# Mutational analysis of a nanobody designed against a Rieske domain protein

The target is a Rieske domain-containing protein from Pseudomonadota: MTEFKKVTTVEELSPGRCMTAVIDERYIAVFNVDGTFHALDGVCPHQGGLLGNGILNGCIVKCPEHGLRSDVATAAVPGGGLSVKKFAVRVEGSDVLVAMESATKEGQGHEHTNHQ

The starting binder is a 125-residue nanobody: QVQLVESGGGLVQTGGSLRLSCAASGRTYTIVLIGWFRQAPGKEREFVSSILWLRGKTFYANSVKGRFTISRDNAKNTVYLQMNSLKAEDTAVYYCAAIIRIYGDEPSAESYDYWGQGTQVTVSS

In silico complex, binder last:
Amino acid sequence: MTEFKKVTTVEELSPGRCMTAVIDERYIAVFNVDGTFHALDGVCPHQGGLLGNGILNGCIVKCPEHGLRSDVATAAVPGGGLSVKKFAVRVEGSDVLVAMESATKEGQGHEHTNHQ
Amino acid sequence: QVQLVESGGGLVQTGGSLRLSCAASGRTYTIVLIGWFRQAPGKEREFVSSILWLRGKTFYANSVKGRFTISRDNAKNTVYLQMNSLKAEDTAVYYCAAIIRIYGDEPSAESYDYWGQGTQVTVSS
């Protein structure tokens, strides 16, 4: 059974906005792109900033620390080589919910092993 | 619910040092960031420093950069503010505060969900 946890509401996270919260000891970023919600790992892969504190334009979020751009719909970093873990999002009534994949599968929460 | 308790304030001479503590309890696993603010009599509350709860990345107001250091003791759920080279202008009540959700790129004091009751710091010449 996939466990969804409430992170915000549709009223609190309006279109074009981002947010950061903690779920299961992990920073999670949530984005509202024209009424469609996306959730990514909240830590920018380049310098460890918070993606949810970035500037969202369309599907592209710009990290506040270094300006790295990420596509929130695909979880891709333009230019390849890097990606950000994406989480399932569901809206129930006014609640925006995120499913942590490690809670529904064999613990897919492992991190990049190349970092010191 | 998160509770925050400050300690370590007091009277110190110009050029001296103090270490403030902010002990967090309750649902601390929901905290995104802890910040320190200060308020002098007749002035607005101003940002001093903050630290990401899980990652330890730090932020400082320009007026304290190089003199103040924020840190976190993971085992104690406690954030510290080491204040060195204190000046009369640092005299204020210091508050710690916690955010559990950040919306947008720069949190303001209004974004903080939980506040401690404050600890007085007085710097005399």
């Amino acid at each position: 059974m996939t466990e969804f946890k409430k992170v915000t509401t549709v009223e609190e996270l309006s279109p074009g906005r981002c947010m950061t919260a903690v779920i299961d000891e992990r920073y999670i970023a949530v984005f509202n792109v024209d009424g469609t919600f996306h959730a990514l790992d909240g830590v920018c892969p380049h310098q460890g900033g918070l993606l949810g504190n970035g500037i969202l334009n369309g599907c592209i979020v710009k990290c506040p620390e270094h300006g790295l751009r990420s596509d929130v719909a695909t979880a891709a970093v333009p230019g390849g080589g890097l990606s950000v873990k994406k989480f399932a999002v569901r809206v129930e009534g006014s609640d925006v919910l995120v499913a942590m994949e490690s809670a529904t599968k064999e613990g897919q929460g492992h991190e990049h092993t190349n970092h010191q | 619910q998160v509770q925050l308790v400050e300690s370590g304030g007091g009277l110190v001479q110009t050029g001296g040092s103090l270490r403030l503590s902010c002990a967090a309890s309750g649902r601390t696993y929901t905290i995104v960031l802890i910040g320190w603010f200060r308020q002098a009599p007749g002035k607005e509350r101003e940002f001093v420093s903050s630290i990401l709860w899980l990652r330890g990345k730090t932020f400082y107001a320009n007026s304290v950069k190089g003199r103040f250091t924020i840190s976190r003791d993971n085992a104690k759920n406690t954030v510290y503010l080491q204040m060195n080279s204190l000046k009369a202008e640092d005299t204020a009540v210091y508050y710690c505060a916690a955010i559990i959700r950040i919306y947008g790129d720069e949190p303001s004091a209004e974004s903080y969900d939980y506040w401690g009751q404050g600890t007085q710091v007085t710097v005399s010449s």

Residues are numbered sequentially along each chain, not by an antibody scheme. All structures and binding outcomes here are computed predictions, and none has been measured.

The site comprises the target's strand segments Lys6–Thr8, Cys18–Val22 and Arg26–Tyr27, with nearby loop residues including Glu12, Leu13, Leu50 and Glu65. The binder's CDR3 loop forms backbone hydrogen bonds with target Cys18 and Thr20, while CDR1 and CDR2 gather around target Val22 and Tyr27. Each design is compared with the baseline, the best design up to that point, which is initially the starting nanobody.

## Lys57→Leu

The predicted verdict on Lys57→Leu is neutral for binding. In CDR2, Lys57 lies against target Glu65 and forms a salt bridge with it, whereas the uncharged leucine only grazes that residue. The ion pair apparently contributes little, as is common where water competes for both charges. The baseline is unchanged.

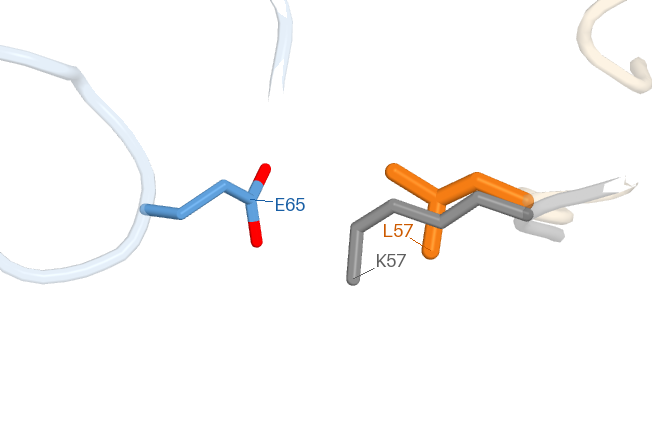
Lys57→Leu beside target Glu65, with the old side chain in gray, the new one in orange and target residues in blue. Throughout, dashed lines are the polar contacts of just the one model drawn; the description keeps to bonds found in a majority of the models.

## Arg101→Thr

Against the target, the Arg101→Thr variant is predicted to perform on par with the baseline. Arg101, in CDR3, hydrogen-bonds to the backbone of target Val7 and rests on Met19. The shorter threonine loses that bond and only brushes target Met19, Thr20 and Ala21. Binder Ile102 gains contact with target Asn53, which may offset the loss. Arg101 is retained.

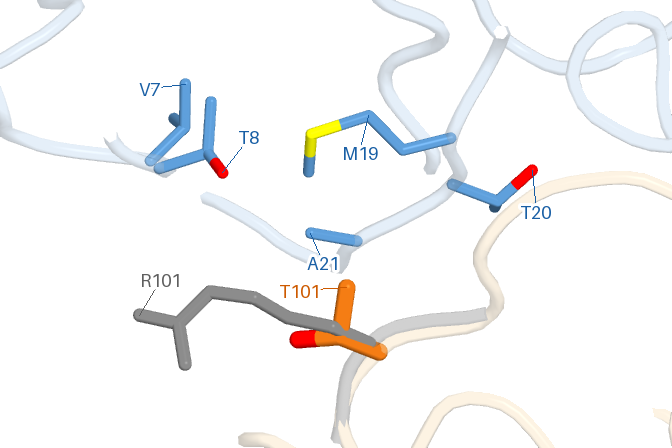
Arg101→Thr near target Val7, Met19, Thr20 and Ala21.

## Tyr103→Asp

Per the model, Tyr103→Asp probably lowers affinity sharply. Tyr103, in CDR3, hydrogen-bonds to target Thr8 and Glu12 and packs against Glu12, Leu13 and Met19. The variant cannot be placed reliably on the target. The likely cause is loss of a ring that supplies both nonpolar surface and a hydroxyl, perhaps compounded by a negative charge near target Glu12. The mutation is discarded.

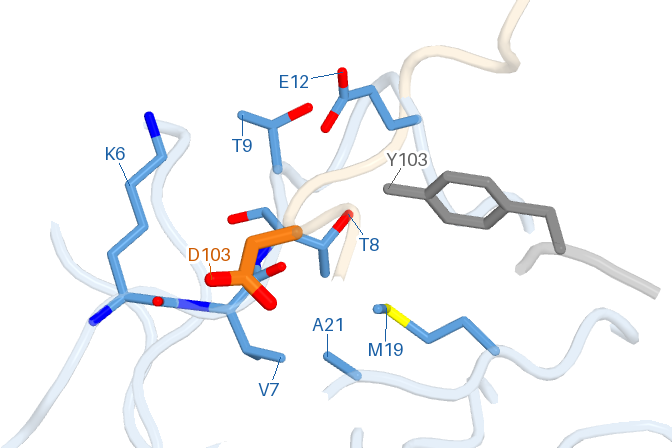
Tyr103→Asp, overlaid on the baseline pose, near target Thr8, Glu12 and Met19.

## Val32→Ile, Arg101→Gly and Ile102→Arg

The predicted effect of Val32→Ile, Arg101→Gly and Ile102→Arg on binding is a large reduction. In the baseline, CDR1 residue Val32 fits against target Thr20, Ala21, Val22 and Tyr27, and the backbone of Ile102 pairs with target Thr20. The variant has no dependable binding mode. Isoleucine could crowd the Val32 site, while glycine and arginine could unsettle CDR3, but these effects cannot be separated. None of the mutations is kept.

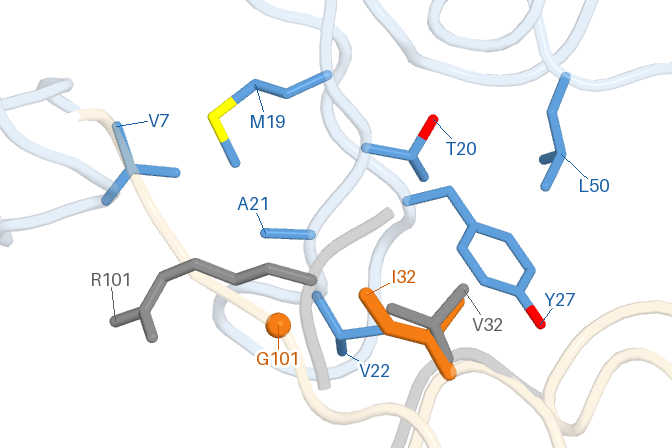
Val32→Ile and Arg101→Gly, overlaid on the baseline pose, near target Val7, Met19, Thr20 and Tyr27.

## Arg101→Ser, Gly104→Phe and Asp105→Ala

With Arg101→Ser, Gly104→Phe and Asp105→Ala installed, the nanobody is expected to be a far inferior binder. Baseline Gly104 makes a backbone hydrogen bond with target Cys18, and Asp105 sits at the fringe of target Asn53. No convincing complex emerges for the variant. Glycine permits close approach and backbone angles that phenylalanine disfavors, making position 104 a plausible but unproven cause. The baseline stands.

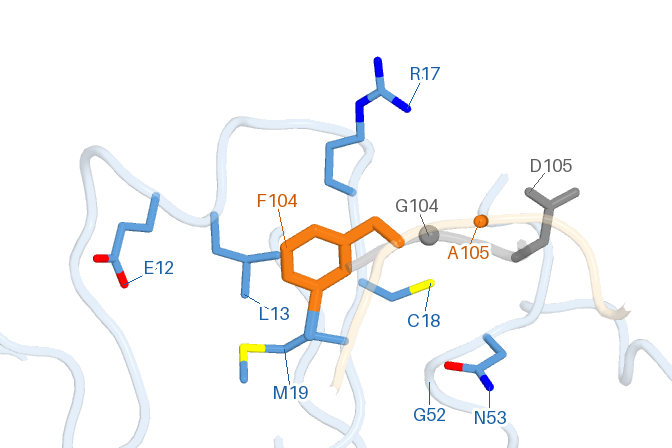
Gly104→Phe and Asp105→Ala near target Arg17, Cys18 and Asn53.

## Lys57→Thr, Arg101→Lys and Tyr103→Arg

The variant carrying Lys57→Thr, Arg101→Lys and Tyr103→Arg loses much of its predicted affinity. Threonine cannot form the salt bridge to target Glu65, lysine keeps the charge at 101 but not the guanidinium group, and arginine replaces the ring on target Leu13 and Met19. The resulting pose is too uncertain to read. Positions 57 and 101 each tolerate a different single substitution, so suspicion falls on 103. The set is dropped.

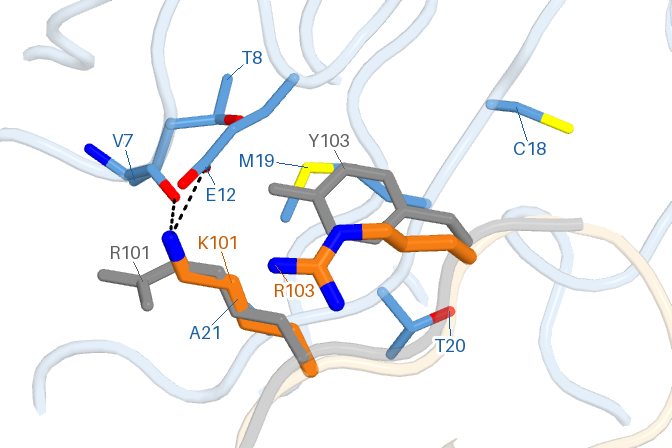
Tyr103→Arg and Arg101→Lys near target Val7, Thr8, Glu12 and Met19.

## Lys57→Gln, Arg101→Tyr and Tyr103→Arg

For Lys57→Gln, Arg101→Tyr and Tyr103→Arg together, the computed verdict is strongly destabilizing for binding. Again there is no trustworthy pose. A tyrosine at 101, where the baseline contacts target Val7 and Met19, does not make up for the other changes. Tyr103→Arg is shared with the previous design, which implicates it without isolating it. The starting nanobody remains the baseline.

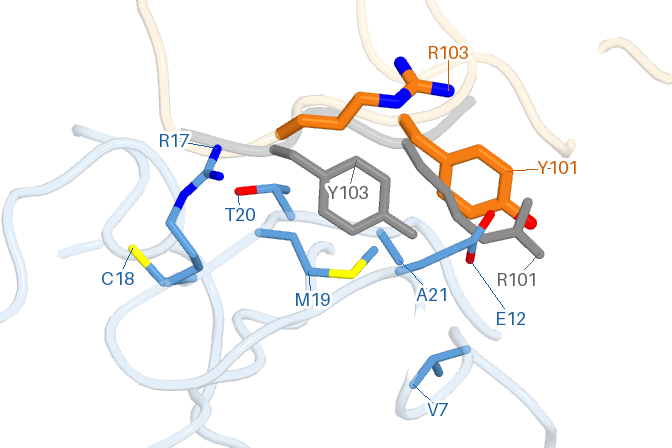
Tyr103→Arg and Arg101→Tyr near target Val7, Glu12 and Met19.

## Leu52→Ile, Leu54→Ile and Ile102→Val

The variant with Leu52→Ile, Leu54→Ile and Ile102→Val is predicted to perform far worse than the baseline. In CDR2, Leu52 contacts target Leu50, while Leu54 nestles against target Val22, Glu25, Arg26 and Tyr27. The variant finds no well-defined position. All three mutations preserve hydrophobicity, so shape is the likelier issue: isoleucine branches closer to the backbone than leucine, and valine shortens position 102. All are set aside.

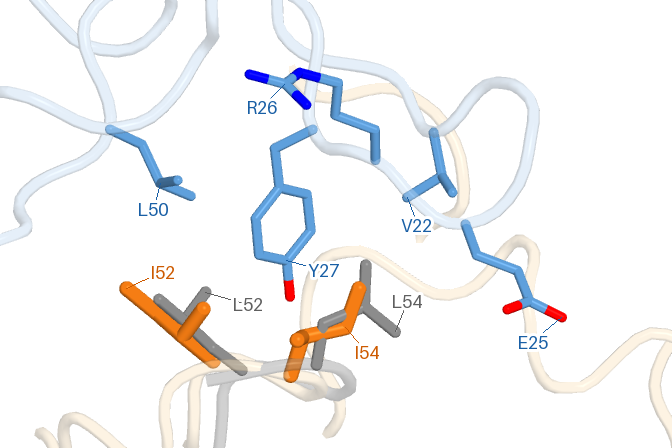
Leu54→Ile and Leu52→Ile near target Val22, Glu25, Tyr27 and Leu50.

## Ile102→Leu

Per the model, Ile102→Leu probably boosts affinity. The backbone hydrogen bond to target Thr20 persists, and the new contacts arise nearby: binder Tyr103 now packs against target Arg17, and binder Asp105 forms a salt bridge with it. Leucine's shape may let CDR3 settle more favorably along the target strand. This design becomes the baseline.

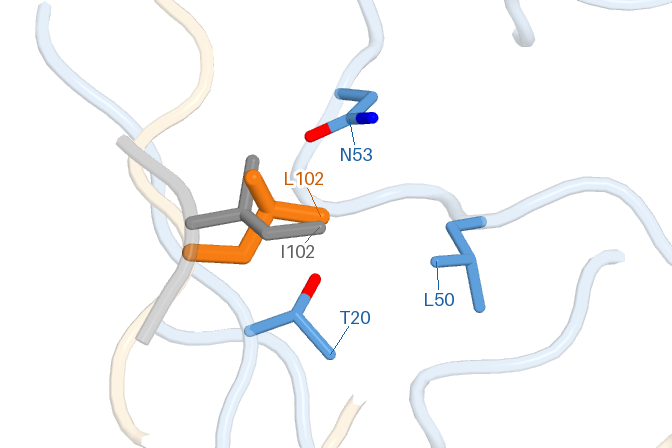
Ile102→Leu near target Thr20, Leu50 and Asn53.

## Tyr29→Arg, Thr30→Ile and Asp105→Pro

The predicted effect of Tyr29→Arg, Thr30→Ile and Asp105→Pro is an improvement. In CDR1, Tyr29 only skims target Val22, whereas Arg29 forms a salt bridge with target Glu25. Position 30 remains marginal to target Val22. Pro105 gives up the salt bridge to target Arg17 and lies loosely by target Asn53, Gly54 and Ile55, and binder Tyr103 stops packing against Arg17. The new charge pair or a stiffer CDR3 may outweigh these losses. All three mutations enter the baseline.

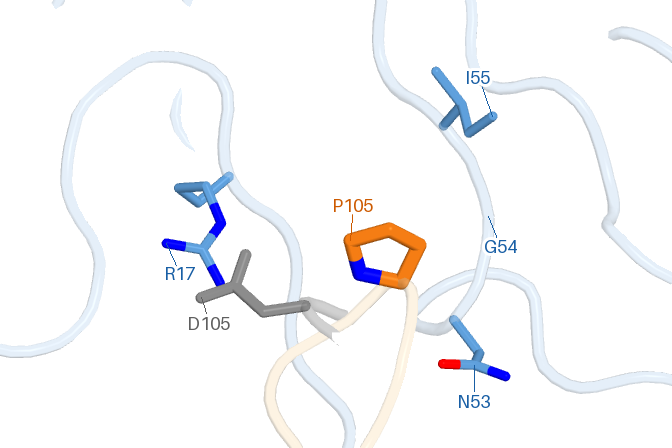
Asp105→Pro near target Arg17, Asn53, Gly54 and Ile55.

## Arg55→Tyr, Pro105→Asp and Pro107→Glu

With Arg55→Tyr, Pro105→Asp and Pro107→Glu installed, the nanobody is expected to be a superior binder. In CDR2, Arg55 lies against target Tyr27 and Val43, whereas Tyr55 rests on target Gly48, whose lack of a side chain can suit a flat ring. Both prolines are peripheral to target Asn53, and neither the restored Asp105 nor Glu107 makes a lasting contact.

Binder Glu106 gains a hydrogen bond to target Asn53, while binder Gly104 loses its bond to target Cys18, suggesting that CDR3 rearranges. No single mutation can be credited, and all three are carried forward as the new baseline.

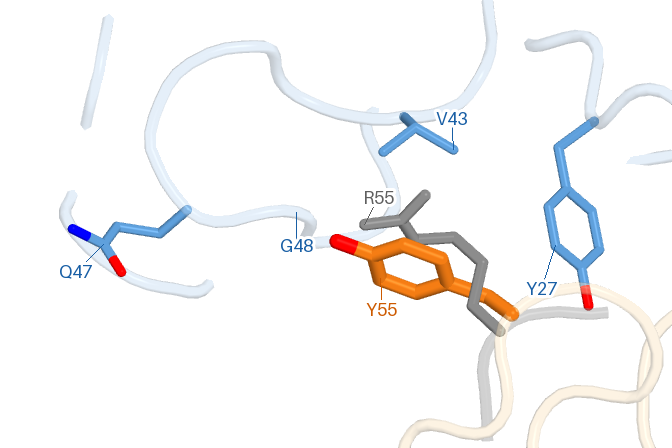
Arg55→Tyr near target Tyr27, Val43, Gln47 and Gly48.

## Tyr103→Pro

The Tyr103→Pro variant suffers a large loss of predicted affinity. In the current baseline, Tyr103 retains its contacts with target Thr8, Glu12, Leu13 and Met19 and has a backbone hydrogen bond to target Arg17. Proline, with neither a hydroxyl nor a backbone NH, makes none of these hydrogen bonds and packs only against target Cys18 and Met19. Binder Val32 also loses contact with target Thr20, so the disturbance appears to spread. Tyr103 stays.

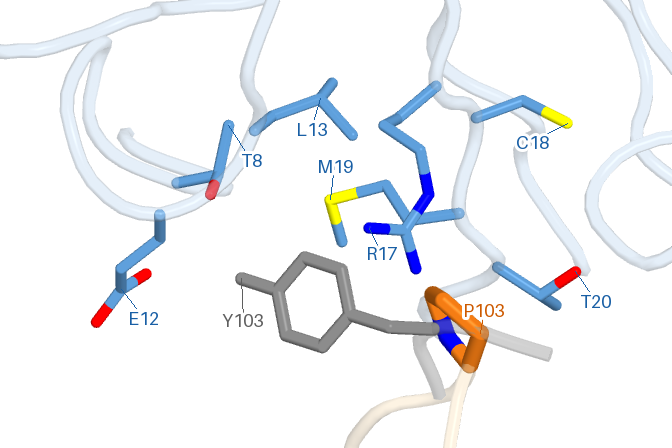
Tyr103→Pro near target Thr8, Glu12, Arg17, Cys18 and Met19.

## Tyr103→Arg

The predicted verdict on Tyr103→Arg alone is destabilizing for binding, though less severely than proline. Arginine retains packing on target Met19 but loses the hydrogen bonds and the contact with target Leu13. Despite its complementary charge, it forms no salt bridge with target Glu12. This patch seems to reward the shape and hydroxyl of tyrosine more than charge. The baseline is unchanged.

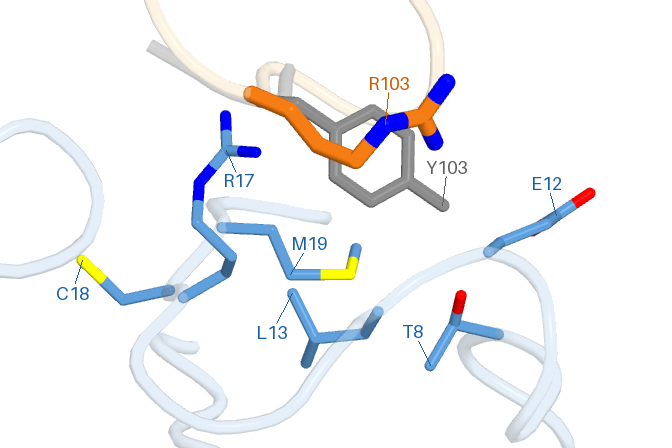
Tyr103→Arg near target Thr8, Glu12, Leu13 and Met19.

## Trp53→Tyr, Lys57→Thr and Tyr103→Leu

The variant with Trp53→Tyr, Lys57→Thr and Tyr103→Leu is predicted to perform far below the baseline. Binder position 53 keeps its backbone bond to target Tyr27, but Thr57 disengages from target Glu65. Leu103 preserves packing on target Glu12 and Met19 and the backbone bond to Arg17, while losing the Leu13 contact and the hydrogen bonds to Thr8 and Glu12.

Binder Tyr55 gains contact with target Tyr27, but binder Arg101 and Glu106 lose their bonds to target Val7 and Asn53. Hydrophobic bulk at 103 appears insufficient, although the other mutations may contribute. None is adopted.

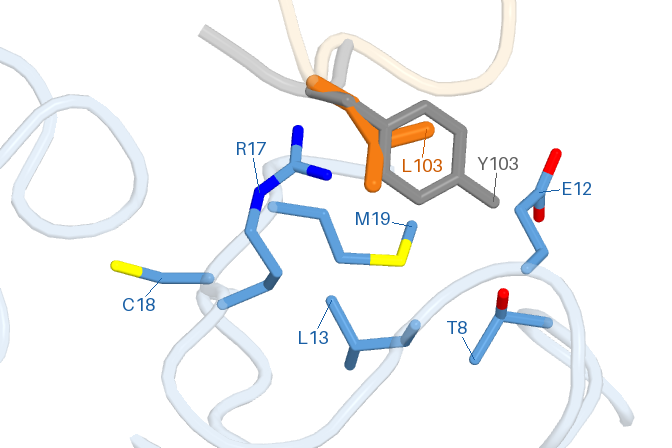
Tyr103→Leu near target Thr8, Glu12, Arg17 and Met19.

## Arg29→Lys, Trp53→Ser and Tyr103→Pro

Per the model, combining Arg29→Lys, Trp53→Ser and Tyr103→Pro probably lowers affinity substantially. Arg29 has only a glancing contact with target Val22 and Glu25 in this baseline, as does lysine. Binder Ser53 adds a hydrogen bond to target Tyr27, and binder Tyr55 shifts from target Gly48 to Tyr27. Pro103 packs only against target Met19. Since proline alone causes a large predicted loss, it could account for this result. The set is discarded.

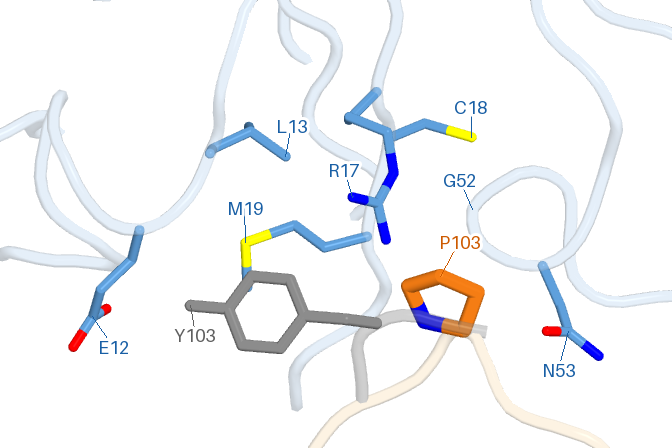
Tyr103→Pro near target Glu12, Leu13, Arg17 and Met19.

## Tyr55→Leu, Leu102→Ala and Tyr103→Val

The computed effect of Tyr55→Leu, Leu102→Ala and Tyr103→Val is a steep reduction in binding. Leu55 leaves target Gly48 for Tyr27 and Val43. Ala102 maintains the backbone bond to target Thr20, while Val103 retains only the packing on target Met19. Shrinking two adjacent CDR3 side chains probably leaves the patch poorly covered, although each mutation's share is unknown. The baseline is retained.

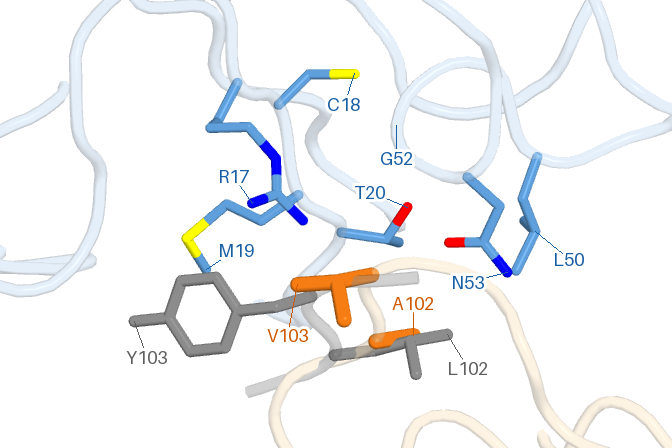
Tyr103→Val and Leu102→Ala near target Cys18, Met19, Thr20 and Leu50.

## The final design

The best design overall carries Tyr29→Arg, Thr30→Ile, Arg55→Tyr, Ile102→Leu and Pro107→Glu. It is predicted to bind far better than the starting nanobody, with a confidently modelled interface.

Final sequence: QVQLVESGGGLVQTGGSLRLSCAASGRTRIIVLIGWFRQAPGKEREFVSSILWLYGKTFYANSVKGRFTISRDNAKNTVYLQMNSLKAEDTAVYYCAAIIRLYGDEESAESYDYWGQGTQVTVSS

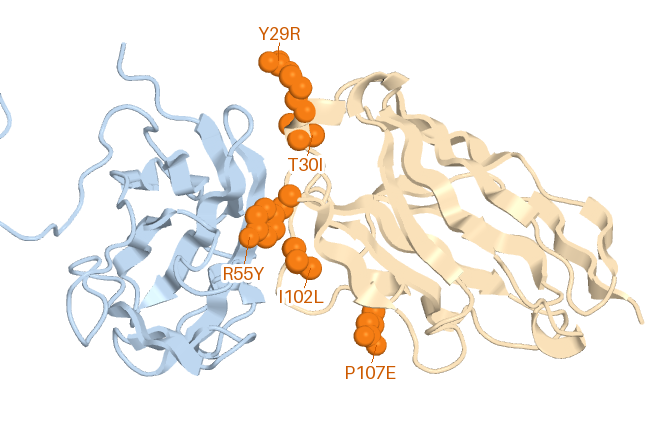
The final complex, with the target in pale blue, the binder in pale orange and side chains that differ from the start as orange spheres.

## What the target favors

The predictions most clearly favor tyrosine at binder position 103, where it packs against target Leu13 and Met19 and hydrogen-bonds to Thr8 and Glu12. Every design with a charged, aliphatic or proline replacement fares worse. Beside it, leucine is preferred to isoleucine at 102, whose backbone pairs with target Thr20.

A second, largely hydrophobic patch uses binder Val32 and Leu54 around target Tyr27, and binder Leu52 against target Leu50. The predictions favor keeping these shapes, along with Gly104, although they are changed only in combinations. Binder Tyr55 on target Gly48 and binder Glu106 bonded to target Asn53 accompany a predicted gain, without being individually established.

Charge pairing appears secondary: Lys57 and Arg101 each accept an uncharged replacement, and the salt bridges from binder positions 29 and 105 do not persist. The predictions chiefly argue against removing Tyr103 and against assuming that similar hydrophobic side chains are interchangeable.